The target is a TlpA family protein disulfide reductase from Acidobacteriota, possibly a single domain of the full protein.

Target sequence: MKLLASALLASSLLLTACERNVKPGQIGGVAPDFTVTDSDHSAKLSNFRGKVVVLNFWASWCGPCVAEMPSLQALQEQMPNIQVLAVSTDGDGDAYKRFLDKHRILFLTVRDAQQKSNALYGSYRFPETYIIDRKGVIRRKMIGPQEWTNPEMIDYLSKL

Its site consists of helical Gly63 and Pro64 and the loop residues Lys23, Ala59, Trp61, Cys62, Thr89, Gln115, Tyr124, Arg125 and Phe126. The binder is a 66-residue minibinder.

Starting design: RIKVVLDGKKELTPEEFLDELREIIKEYNLDSEILEFVYEFFEDGEPGETEYFKFPNGKRYEIKIE

All structures and binding changes here come from computation, and none has been observed experimentally. Each candidate makes one substitution in the binder and is compared with the baseline, the best design up to that point.

## Position 56

What happens with Pro56Val, in the loop after the binder's third strand? The candidate comes out behind in the prediction. Proline rests against the target's Tyr124, whereas the valine variant cannot be placed with confidence. Proline's ring restricts the backbone and may hold this loop in shape.

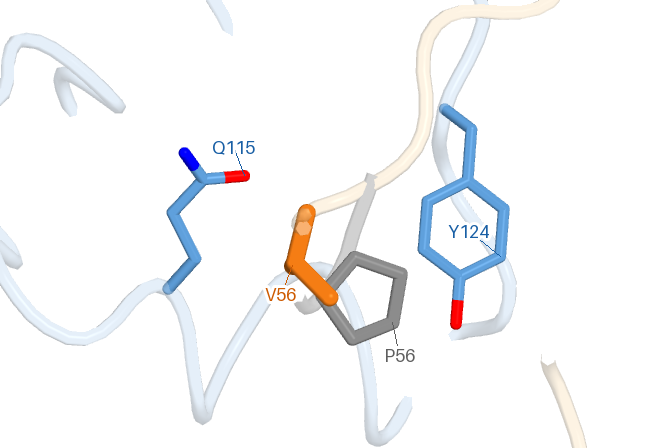
Pro56Val near the target's Gln115 and Tyr124, with the old side chain gray, the new one orange and target residues blue. Here and below, any dashes link polar atoms that lie close in one sampled model; a bond that most other predictions lack is treated as absent in the text.

## Position 53

How does Phe53Asn fare, in the third strand? It is predicted to weaken binding. Phenylalanine lies against the target's Arg125, but with asparagine no reliable binding arrangement emerges. A small polar amide is probably a poor cover for the hydrocarbon part of arginine's side chain.

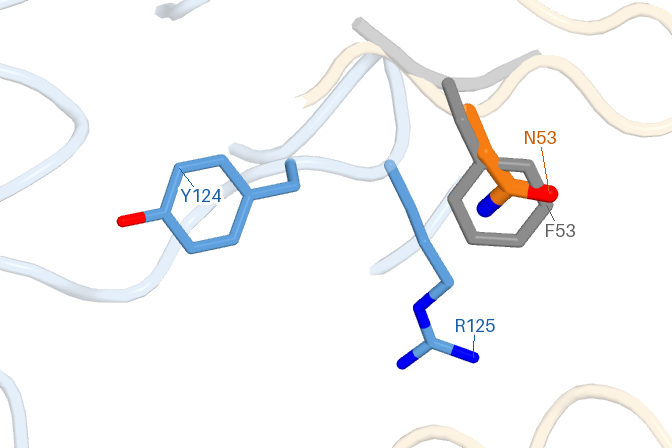
Phe53Asn overlaid on the earlier pose, with the target's Tyr124 and Arg125.

## Position 52

What about Tyr52Val, one residue earlier? The modelled interaction gets weaker. Tyrosine touches the target's Trp61, Cys62 and Pro64, while its backbone hydrogen-bonds to that of Phe126. The valine variant's placement is uncertain, plausibly because so short a side chain cannot span that surface.

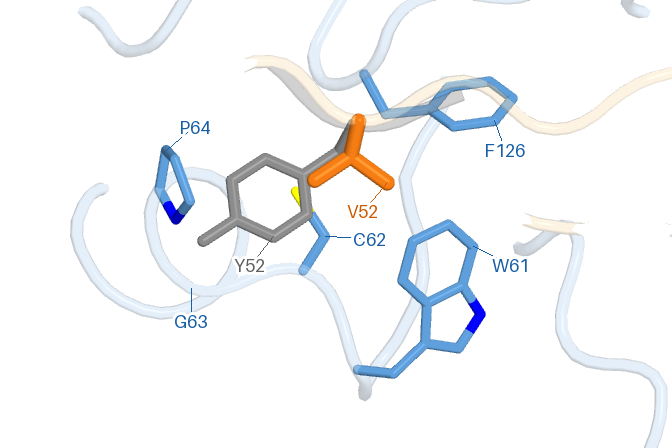
Tyr52Val overlaid on the earlier pose, with the target's Trp61, Cys62, Pro64 and Phe126.

## Position 54

What does Lys54Tyr do in the same strand? It comes out behind in the prediction. Lysine lies against the target's Trp61, Gln115 and Phe126, hydrogen-bonds to the backbone of Thr89, and pairs backbone to backbone with Tyr124. Tyrosine yields no dependable pose; its rigid ring may be too broad for this space.

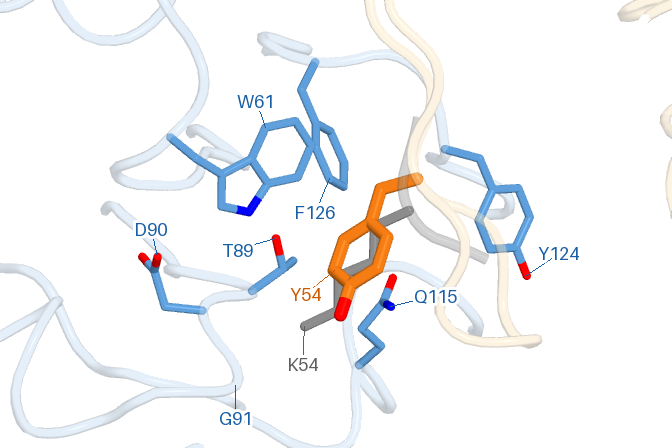
Lys54Tyr among the target's Trp61, Thr89, Gln115, Tyr124 and Phe126.

## A charge at position 53

And Phe53Lys, which puts a long, charged side chain in the strand? Predicted binding weakens. Phenylalanine's contact with the target's Arg125 gives way to an uncertain complex. Lysine would bring one positive charge next to another, a likely penalty.

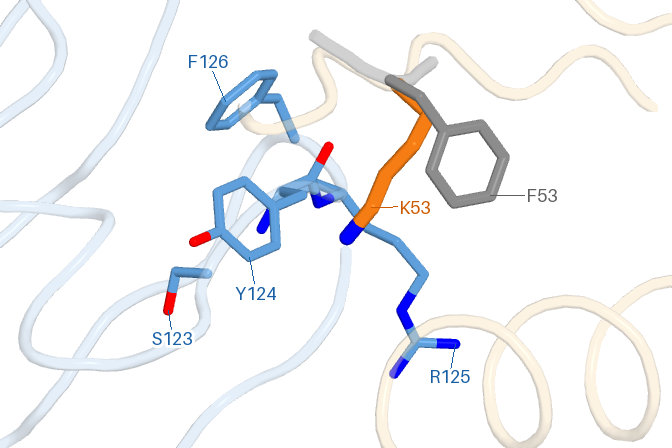
Phe53Lys overlaid on the earlier pose, with the target's Tyr124, Arg125 and Phe126.

## A different ring at position 53

What if the ring changes instead, with Phe53His? This candidate falls behind in the prediction, with no trustworthy pose to replace the packing on the target's Arg125. Histidine is aromatic but polar, so the three substitutions together suggest that this position needs a hydrophobic side chain.

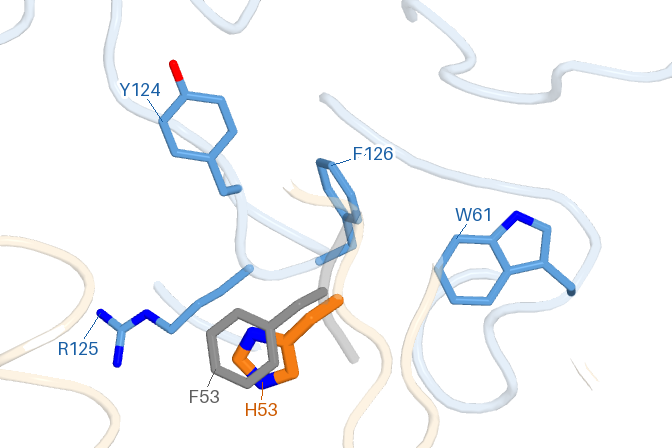
Phe53His overlaid on the earlier pose, with the target's Trp61, Tyr124, Arg125 and Phe126.

## Position 51

What follows from Glu51Ile, also in the third strand? The modelled interaction becomes weaker. Glutamate only grazes the target's Arg125, yet the isoleucine variant finds no convincing placement. So faint a contact hardly explains this, although opposite charges can attract at a distance.

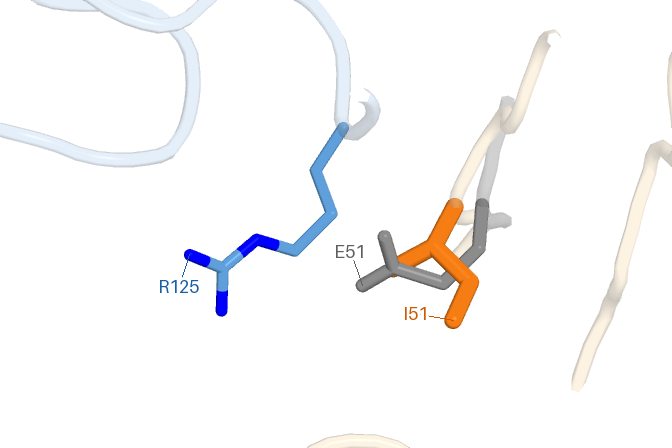
Glu51Ile beside the target's Arg125.

## A hydroxyl at position 51

How does the polar alternative Glu51Thr compare? It is predicted to weaken binding. Glutamate's marginal contact with the target's Arg125 is exchanged for a doubtful pose. Threonine generally suits strands and can form hydrogen bonds, but apparently neither property replaces the acid.

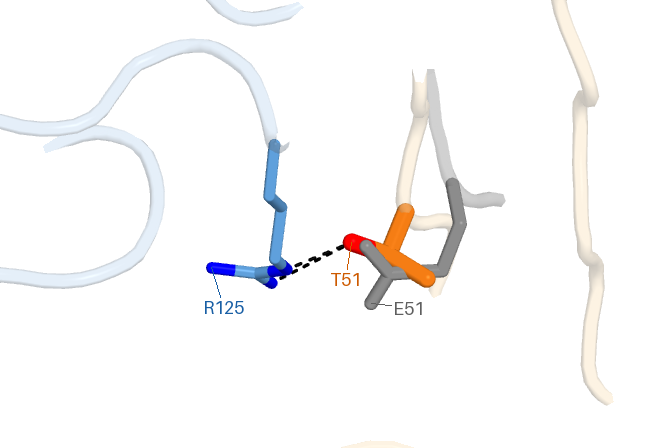
Glu51Thr beside the target's Arg125.

## A methyl at position 51

What about trimming the side chain with Glu51Ala? The candidate comes out behind in the prediction, and again the binder cannot be positioned reliably. Alanine is unlikely to crowd anything. All three replacements remove a negative charge near the target's Arg125, which is the simplest shared explanation.

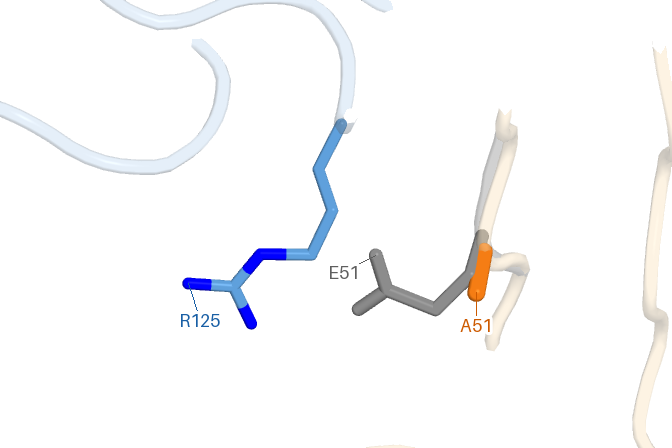
Glu51Ala overlaid on the earlier pose, with the target's Arg125.

## An amide at position 54

Where does Lys54Gln leave the design? It comes out ahead in the prediction and becomes the baseline. Like lysine, glutamine contacts the target's Trp61, Gln115 and Phe126, hydrogen-bonds to Thr89 and keeps the backbone pairing with Tyr124. The contacts change little, but a neutral amide may be easier to enclose than a charge, while remaining slimmer than tyrosine.

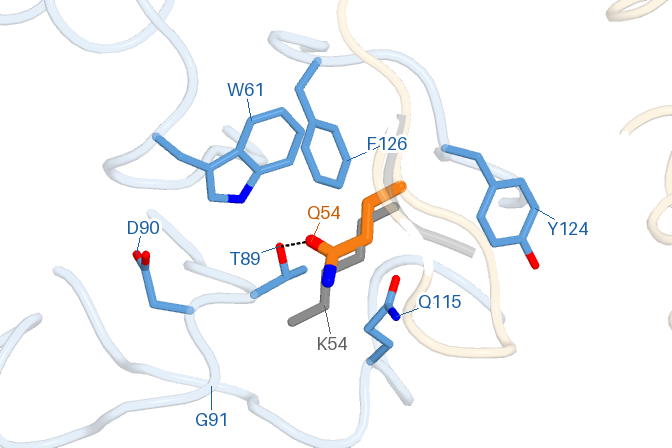
Lys54Gln among the target's Trp61, Thr89, Gln115, Tyr124 and Phe126.

## Position 32

What does the bulky Ser32Trp do in the binder's second helix? Predicted binding stays about the same. Neither residue makes a lasting contact with the target, so the large ring seems to have nothing to grip. The baseline keeps serine.

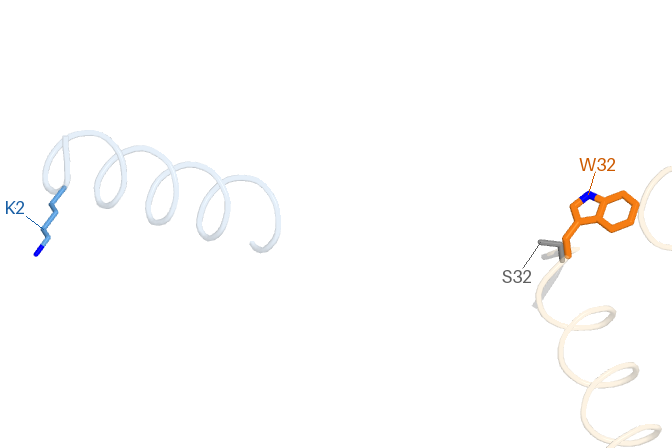
Ser32Trp with the target's Lys2.

## Position 36

And a charge reversal in that helix, Glu36Arg? The modelled interaction is essentially unchanged, and glutamate stays. Neither side chain engages the target consistently, which probably explains why the sign of the charge matters so little here.

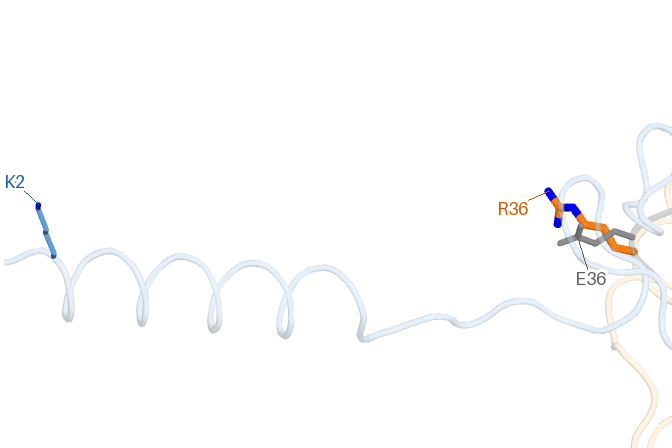
Glu36Arg with the target's Lys2.

## Position 30

What comes of Leu30Ile, in the loop before that helix? It is predicted to strengthen binding and joins Gln54 in the baseline. Both residues rest on the target's Tyr124, so the contacts alone do not explain the gain. Isoleucine branches closer to the backbone and may fit the ring more snugly.

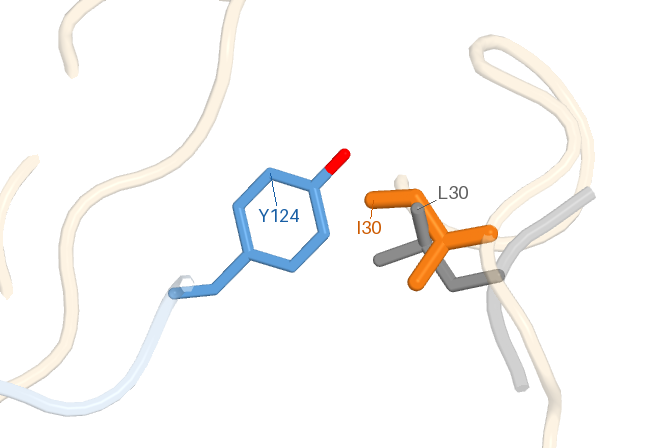
Leu30Ile beside the target's Tyr124.

## Position 59

How does Lys59Arg fare, in the fourth strand? It comes out roughly level in the prediction. The positive charge is preserved, and neither residue has a steady partner on the target. Lysine remains in the baseline.

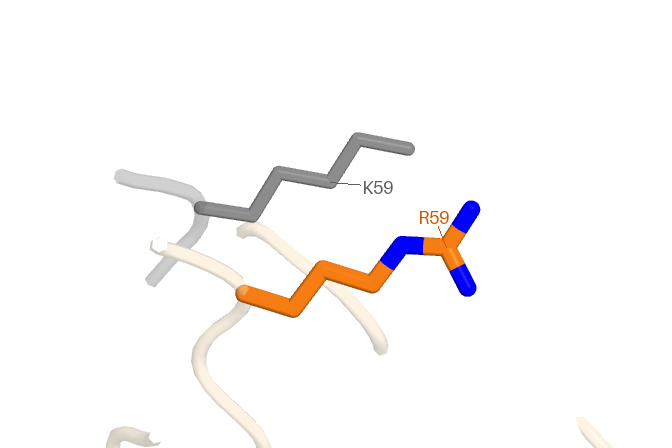
Lys59Arg, with no target residue close enough to be drawn.

## An aliphatic side chain at position 53

What happens with Phe53Leu? The modelled interaction gets stronger, and the substitution is carried forward. Leucine keeps the packing against the target's Arg125, and the binder's Ile34, in the second helix, now touches that arginine too. Unlike asparagine, lysine and histidine, leucine is fully nonpolar, and being smaller than phenylalanine it may let Ile34 approach.

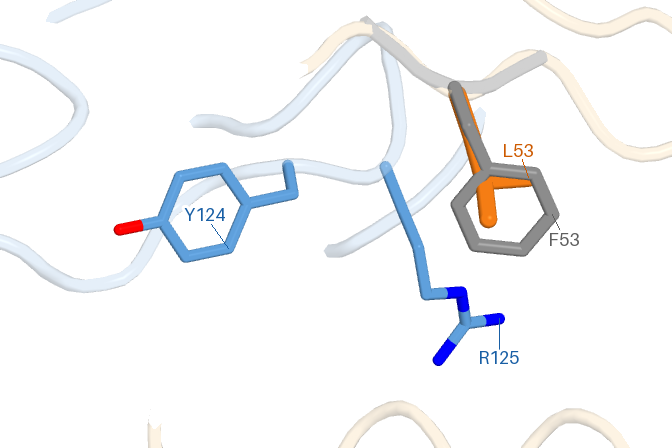
Phe53Leu beside the target's Tyr124 and Arg125.

## Position 51 in the current baseline

What does Glu51Leu do in this updated design? The candidate comes out behind in the prediction, so glutamate stays. In this baseline Glu51 forms a salt bridge with the target's Arg125, whereas leucine merely lies against it. Packing apparently cannot compensate for the lost charge pair, in keeping with the isoleucine, threonine and alanine results.

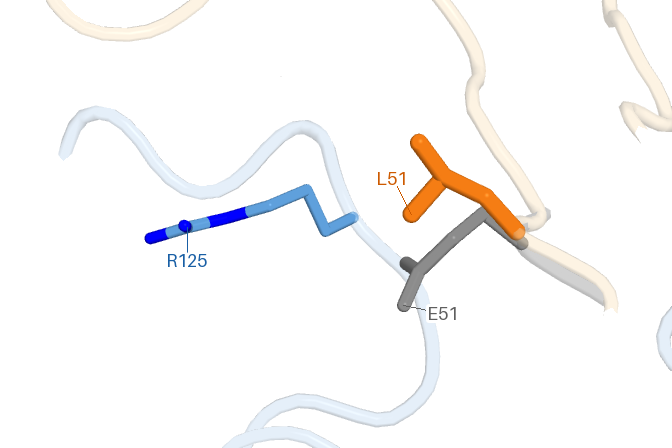
Glu51Leu beside the target's Arg125, with the old binder overlaid on the new pose.

## Position 60

What about Arg60Lys, in the fourth strand? Predicted binding hardly changes, and arginine is retained. Both side chains rest on the target's Trp61. Meanwhile the binder's Gln54 trades its packing on Trp61 for a hydrogen bond to it, with no evident net benefit.

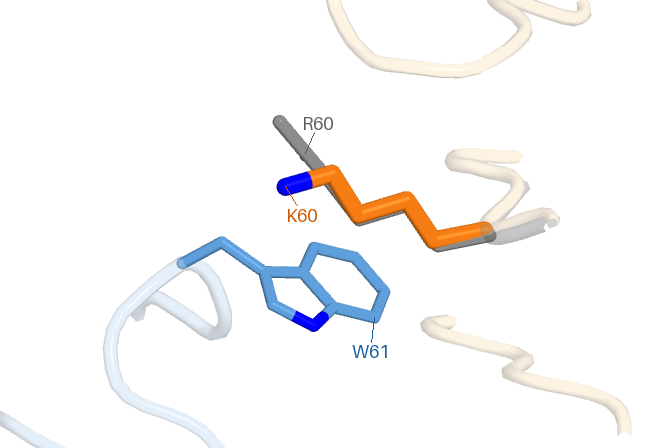
Arg60Lys beside the target's Trp61.

## The resulting design

The best design overall is Leu30Ile/Phe53Leu/Lys54Gln. It comes out far ahead of the starting design in the prediction, and its interface is modelled with confidence.

Final design: RIKVVLDGKKELTPEEFLDELREIIKEYNIDSEILEFVYEFFEDGEPGETEYLQFPNGKRYEIKIE

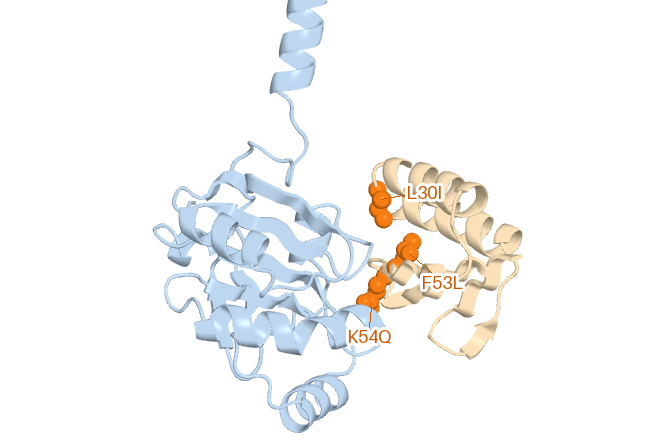
The whole final complex, with the target pale blue, the binder pale orange and the side chains that differ from the start as orange spheres.

So what does this target want from a binder? The predictions favor a strand anchored by backbone hydrogen bonds, from the binder's Tyr52, Gln54 and Phe55 to the target's Phe126, Tyr124 and Gln115 respectively. Position 52 does better with a broad tyrosine than with valine over the target's Trp61, Cys62 and Pro64. Position 54 prefers a slim, neutral amide that can hydrogen-bond to Thr89.

Around the target's Arg125, the predictions favor an acid at binder position 51 and a compact hydrophobic side chain at 53, supported by Ile34 and Phe37. The target's Tyr124 is covered by the binder's nonpolar Ile30, Phe55 and Pro56. The binder's Asp31 forms a salt bridge with the target's Lys23, and either arginine or lysine at 60 serves against Trp61.

The substitutions tried at 32, 36 and 59, which lack steady contacts, make little predicted difference. The changes to avoid, according to the predictions, are removing the acid at 51, shrinking Tyr52 to valine, putting polar or positive side chains at 53, placing a bulky ring at 54, and exchanging Pro56 for valine.